# Side chains at the interface of a hemagglutinin minibinder

The target was hemagglutinin from Comamonadaceae, possibly a single domain of it.

Target sequence: MPQSDLRQAYEAAVAALGDEVAAMLADGASEEQAARLAVARRNLLKQQWRDHTPPEVLARIEARSLAQYGHVLGPTVEQLRAAGKSWREILRSAAKPGGGPGHW

Starting minibinder sequence: MPYTALLDRIAARGAEESSDEELYDAFWFIFNPSDDQEYVLYLEDAVETAEPEHAAVYRRLVEMYLRYVRESEDVDEDLVRRLRALLRRV

All structures and binding outcomes here were computed by a model, and none was measured in an experiment.

## Binder helix 5 and the target's glycine-rich loop

Round 1 put lysine in place of the binder's Arg82, and the result was about level with the starting design by the score. From helix 5, arginine had grazed the target's Gln68 and Tyr69, while lysine grazed only Tyr69. Keeping the charge at so marginal a contact probably changed little. The starting design remained the incumbent, the best so far.

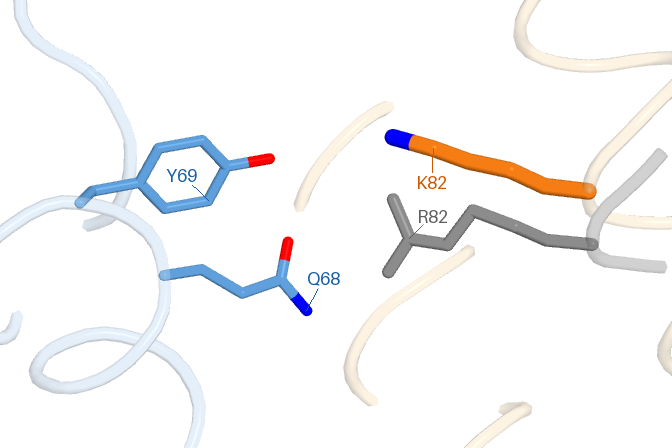
Lysine (orange) in place of binder Arg82 (gray), with target Gln68 and Tyr69 (blue). In every panel, a dashed line is a polar contact in that particular model; a bond that most other predictions lack is treated as absent in the text.

Round 2 combined alanine in place of Phe29 with arginine in place of Tyr65, a pair that was expected to help. In binder helix 2, alanine kept phenylalanine's contact with target Gln3 but lost His52. In helix 4, tyrosine had scarcely reached target Gly99, whereas arginine hydrogen-bonded to the backbone of Gly98 and Gly99. Glycine-rich loops leave their carbonyls accessible to a long donor such as arginine, which may explain the gain, although neither mutation was tested alone. Both were carried forward.

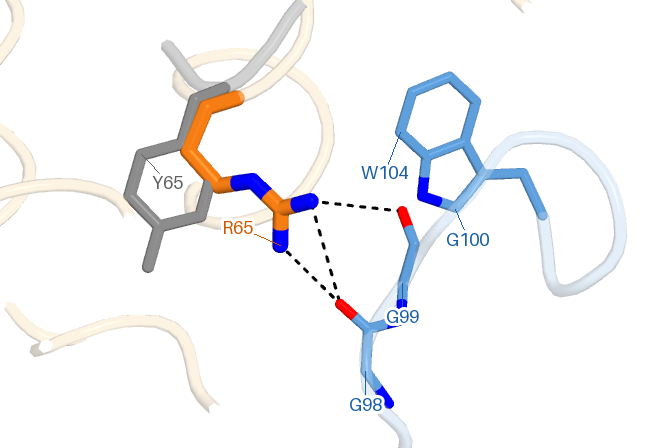
Arginine in place of binder Tyr65, with target Gly98, Gly99, Gly100 and Trp104.

## Binder helix 3 and its neighbours

Glutamine in place of Thr49, in round 3, made no appreciable difference to the score. Both side chains lay against target Arg60 from binder helix 3, so the longer polar group apparently added nothing useful. The incumbent stayed.

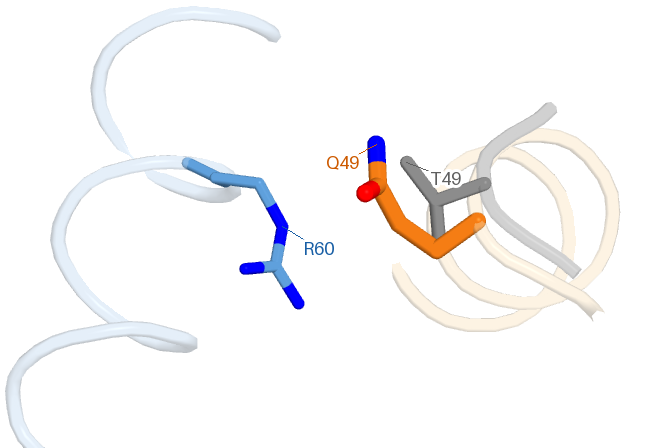
Glutamine in place of binder Thr49, with target Arg60.

Round 4 introduced leucine in place of Glu38 and tyrosine in place of Asp45, which together were expected neither to help nor to hurt. Leucine kept contact with target Lys46 and reached Leu73, but gave up the salt bridge to Arg50. Aspartate had touched target Ile61 and paired with Arg60 and Arg64; tyrosine merely rested against Arg60. New nonpolar contact may have offset the lost charge pairs on helix 3. Neither mutation was kept.

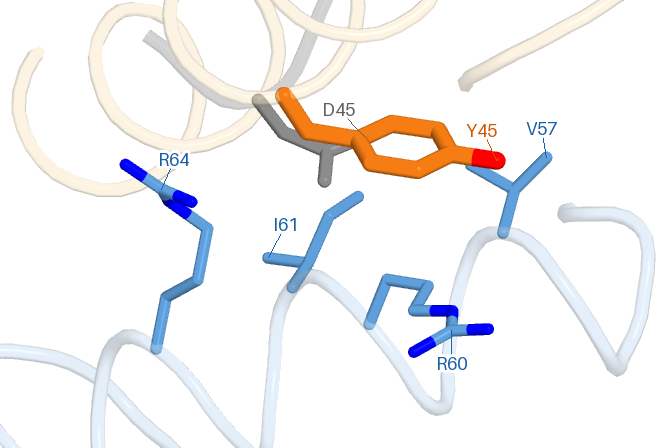
Tyrosine in place of binder Asp45, with target Val57, Arg60, Ile61 and Arg64.

With arginine in place of Tyr68, round 5 scored much like the incumbent. This helix 4 position still met target Trp104 and hydrogen-bonded to the backbone of Pro97, but exchanged contacts with Lys96 and Gly99 for contact and a backbone bond with His103. Elsewhere, binder Glu21 and Asp25 lost their salt bridges to target Arg7. Gains and losses seemed to balance, and tyrosine remained.

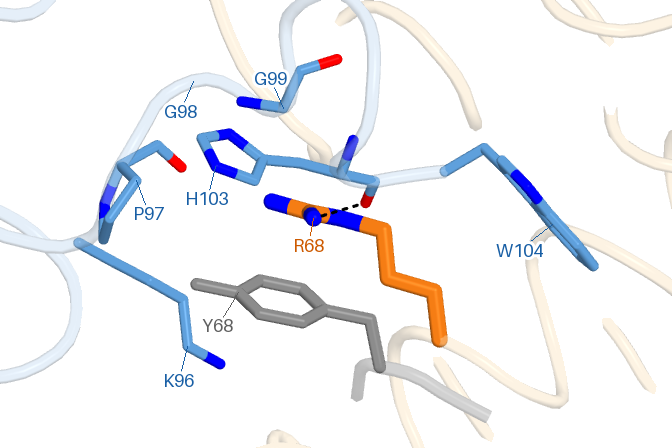
Arginine in place of binder Tyr68, with target Lys96, Pro97, Gly99, His103 and Trp104.

In round 6, leucine in place of Ile30 was neutral by the score. From helix 2, isoleucine had only brushed target Thr53, Pro54 and Val57, and leucine brushed Pro54 and Val57. So loose a fit probably could not distinguish the isomers. The mutation was set aside.

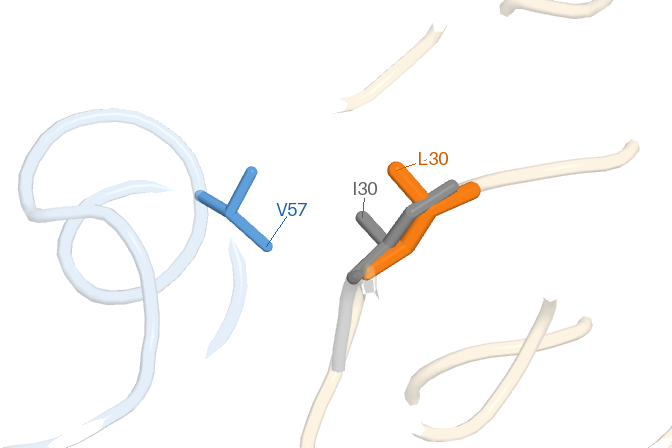
Leucine in place of binder Ile30, with target Val57.

Round 7 placed glutamine in place of Asp45 and left the score essentially unchanged. The amide stayed against target Arg60 and hydrogen-bonded to Arg64, but the salt bridges and the Ile61 contact disappeared. Together with round 4, this suggested that the binder did not require a negative charge here, even opposite arginines. The incumbent kept its aspartate.

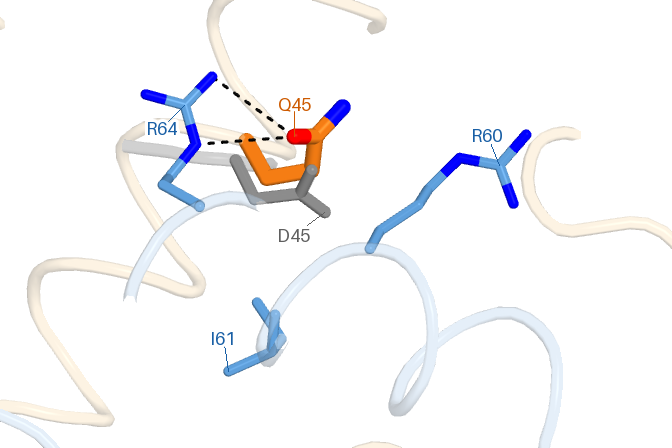
Glutamine in place of binder Asp45, with target Arg60, Ile61 and Arg64.

## Binder helices 1 and 2

Histidine in place of Tyr3 and asparagine in place of Glu21 made round 8 a near tie with the incumbent. In helix 1, tyrosine had covered target Pro54, Glu56 and Val57 and hydrogen-bonded to Glu56; the smaller ring retained only Pro54. In helix 2, asparagine stayed beside target Pro101 without glutamate's salt bridge to Arg7. The lost interactions appeared dispensable, but neither mutation was adopted.

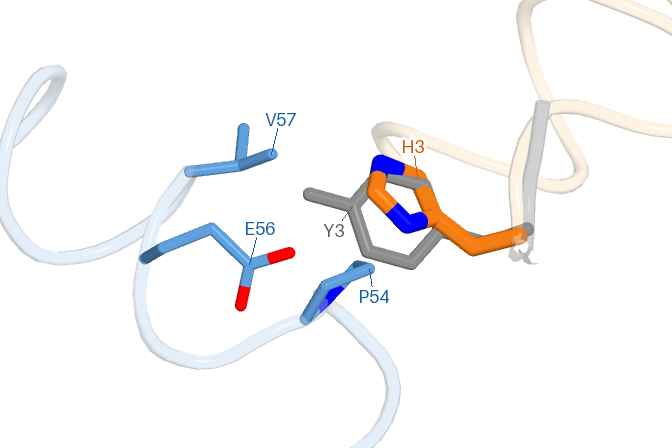
Histidine in place of binder Tyr3, with target Pro54, Glu56 and Val57.

Round 9, with tyrosine in place of Phe31, was superior by the score. Either ring, at the end of helix 2, sat against the target's hydrophobic Val57 and Ile61, while the residue's backbone bonded to target Thr53. Binder Ile30 gained contact with target Val57, and binder Asp45 lost contact with target Ile61. These small shifts did not explain the benefit of the added hydroxyl. Tyr31 became part of the incumbent.

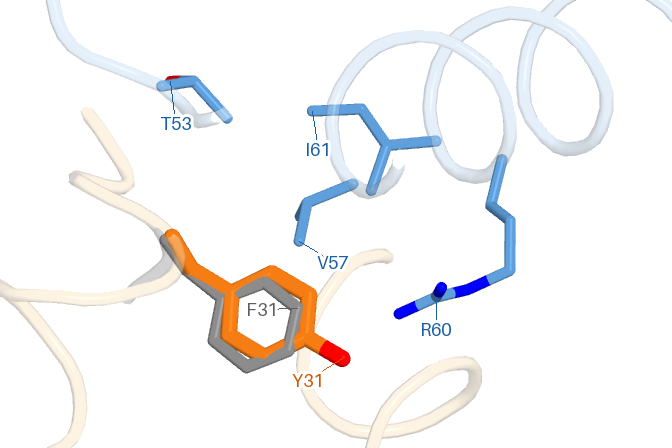
Tyrosine in place of binder Phe31, with target Thr53, Val57, Arg60 and Ile61.

Little effect was expected from valine in place of Glu21, the mutation of round 10. In this incumbent the glutamate simply leaned on target Pro101, as did valine, so its charge seemed unimportant. Binder Ile30 drew away from target Val57, and binder Asn32 lost a hydrogen bond to target Thr53, at no evident cost. Glutamate stayed.

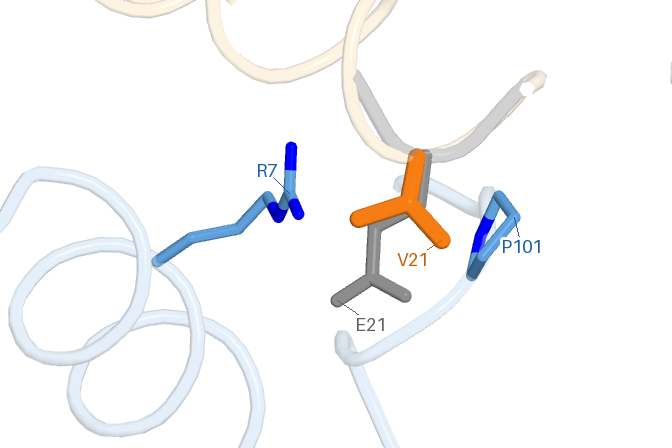
Valine in place of binder Glu21, with target Arg7 and Pro101.

## The target's charged helices

Round 11 paired serine in place of Leu41 with threonine in place of Asp74, and was far inferior by the score. From binder helix 3, leucine had nestled against target Arg64 and Ser65, whereas serine hardly reached Arg64. In the binder loop after helix 4, threonine still touched target Glu89 and removed a close pairing of like charges, but lost the contact and salt bridge with Arg92. Leucine can cover the aliphatic stem of an arginine, and losing that cover was a plausible cause, though the effects were not separated. Both mutations were discarded.

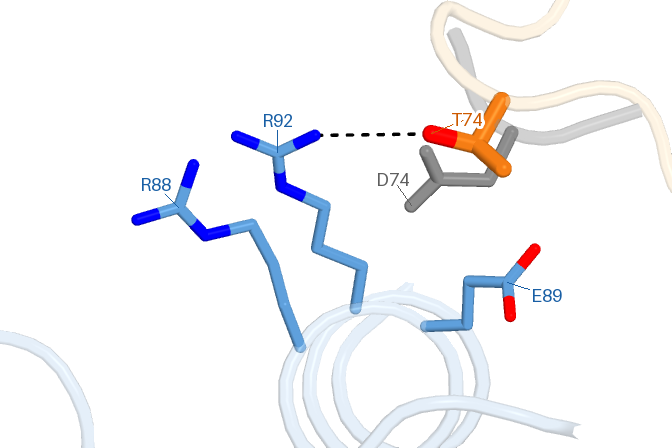
Threonine in place of binder Asp74, with target Arg88, Glu89 and Arg92.

In round 12, histidine in place of Tyr24 and tryptophan in place of Asp74 scored on a par with the incumbent. On helix 2, histidine met target Arg7 instead of Gly100 and Pro101. Tryptophan gave up the salt bridge to target Arg92 but spread across Arg88, Glu89 and Arg92. That bridge therefore seemed replaceable, at least by a broad ring, which cast more suspicion on the serine of round 11 without settling the matter. The incumbent was retained.

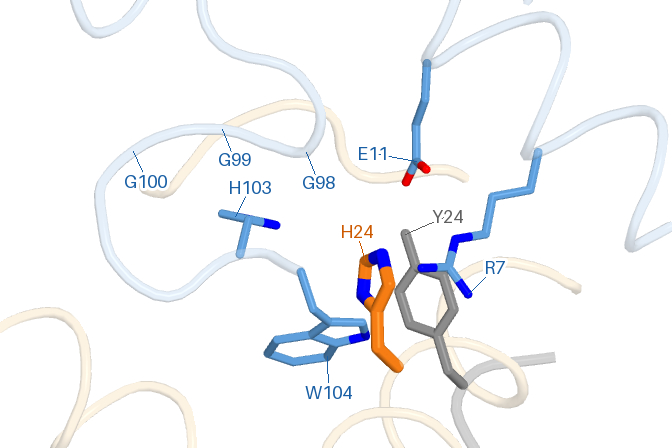
Histidine in place of binder Tyr24, with target Arg7, Gly99, Gly100 and Trp104.

Round 13 brought glycine in place of Ser34 and aspartate in place of Glu38, and the combination was expected to help. In the binder loop before helix 3, glycine kept the backbone hydrogen bonds to target Tyr10 and Arg42 while shedding serine's packing against Tyr10. Glutamate had touched target Lys46 and formed a salt bridge with Arg50; the shorter aspartate paired with both. Binder Asp35 also settled against target Lys46. A more flexible loop and a shorter acid may have fitted this basic patch better, but the credit belonged to the pair. Both entered the incumbent.

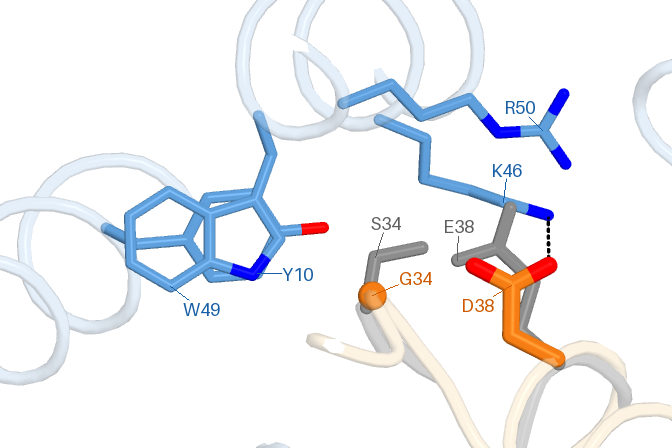
Glycine in place of binder Ser34 and aspartate in place of binder Glu38, with target Tyr10, Lys46, Trp49 and Arg50.

## Around the target's first helix

Glutamine in place of Tyr24 and histidine in place of Asn32 left round 14 neither superior nor inferior by the score. Glutamine traded target Gly100 and Pro101 for Arg7, Trp104 and a hydrogen bond to the Gly99 backbone, while binder Arg65 lost its own bond to that glycine. In the loop after helix 2, histidine exchanged asparagine's packing and hydrogen bonds with target Trp49 for contact with His52 and bonds to Gln3 and Thr53. This looked like an even exchange, and neither mutation was kept.

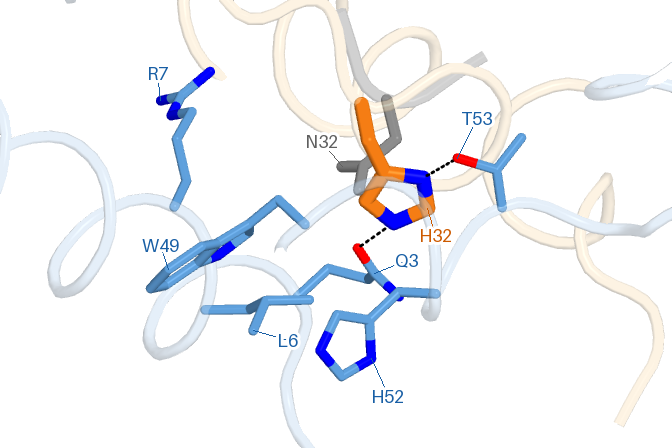
Histidine in place of binder Asn32, with target Gln3, Trp49, His52 and Thr53.

Isoleucine in place of Trp28, in round 15, was expected to hurt. From helix 2, the indole had lain against target Arg7 and Trp104, whereas isoleucine touched Gln3 and bonded to it through its own backbone. Binder Asp25 also lost its salt bridge to target Arg7, and binder Tyr31 its backbone bond to target Thr53. A broad aromatic face suits both arginine and tryptophan, and the smaller branched chain probably could not span them. Trp28 stayed.

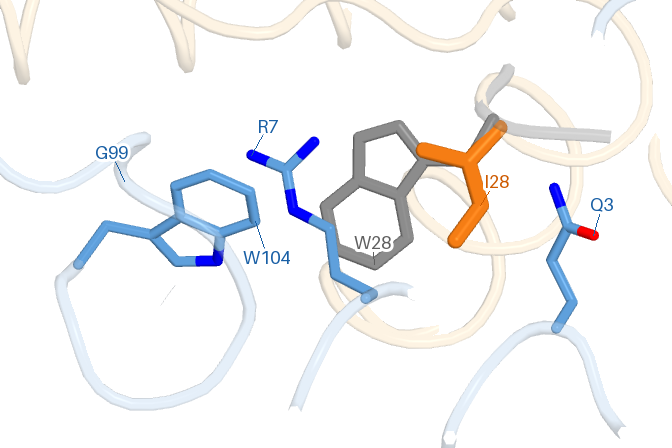
Isoleucine in place of binder Trp28, with target Gln3, Arg7, Gly99 and Trp104.

## Binder helix 3 and the loop after helix 4

Round 16 used valine in place of Leu41 and alanine in place of Asp76, with no clear change in the score. Valine held on to target Arg64 but not Ser65. Alanine lost the salt bridge to target Lys85, which binder Asp78 took up instead. Set beside round 11, this was consistent with position 41 needing a hydrophobic side chain more than leucine in particular. The incumbent stood.

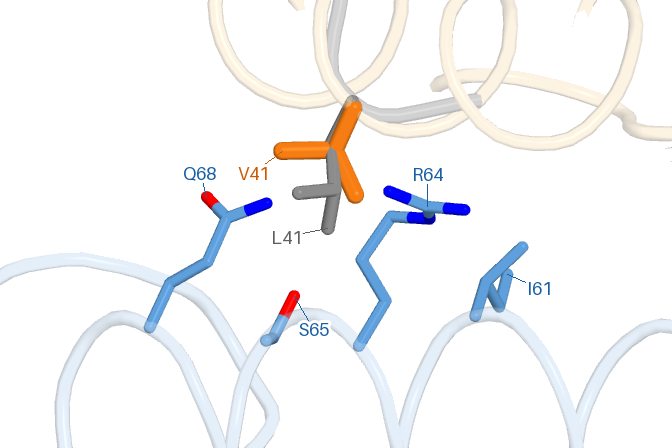
Valine in place of binder Leu41, with target Ile61, Arg64, Ser65 and Gln68.

For round 17, asparagine in place of Ser72 was expected to make little difference. The loop serine had hydrogen-bonded to target Lys96, while asparagine only rested against it. Binder Tyr68 gained a hydrogen bond to that lysine, perhaps compensating. The mutation was not carried forward.

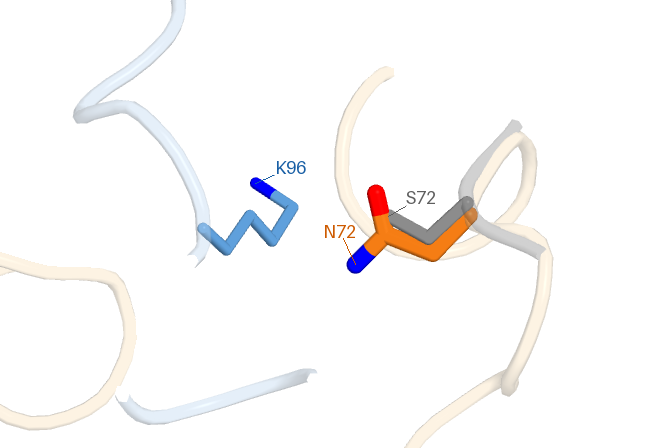
Asparagine in place of binder Ser72, with target Lys96.

## The interface as a whole

The best design overall came from round 13 and carried Ala29, Tyr31, Gly34, Asp38 and Arg65. It was far superior to the start by the score, and its interface was predicted with confidence.

Final sequence: MPYTALLDRIAARGAEESSDEELYDAFWAIYNPGDDQDYVLYLEDAVETAEPEHAAVYRRLVEMRLRYVRESEDVDEDLVRRLRALLRRV

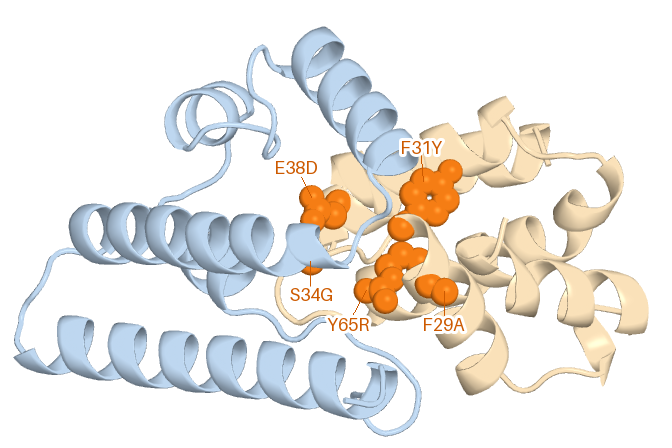
The final complex, with the target in pale blue, the binder in pale orange and side chains that differ from the start as orange spheres.

The predictions favored a binder that combined aromatic and aliphatic packing with well-placed polar groups. For packing, they favored a large aromatic residue at binder position 28 against target Arg7 and Trp104, tyrosine at 31 over target Val57 and Ile61, and probably a hydrophobic residue at 41 beside target Arg64. Arginine at 65, bonding to the target's glycine-rich loop, was favored together with alanine at 29. Likewise, glycine at 34 was favored together with aspartate at 38, facing target Lys46 and Arg50.

Binder positions 3, 21, 24, 30, 32, 45, 49, 68, 72, 76 and 82 tolerated the substitutions tried, and individual salt bridges often seemed replaceable. The predictions argued against shrinking the binder's Trp28 to isoleucine and, most strongly, against combining a small polar serine at 41 with threonine at 74.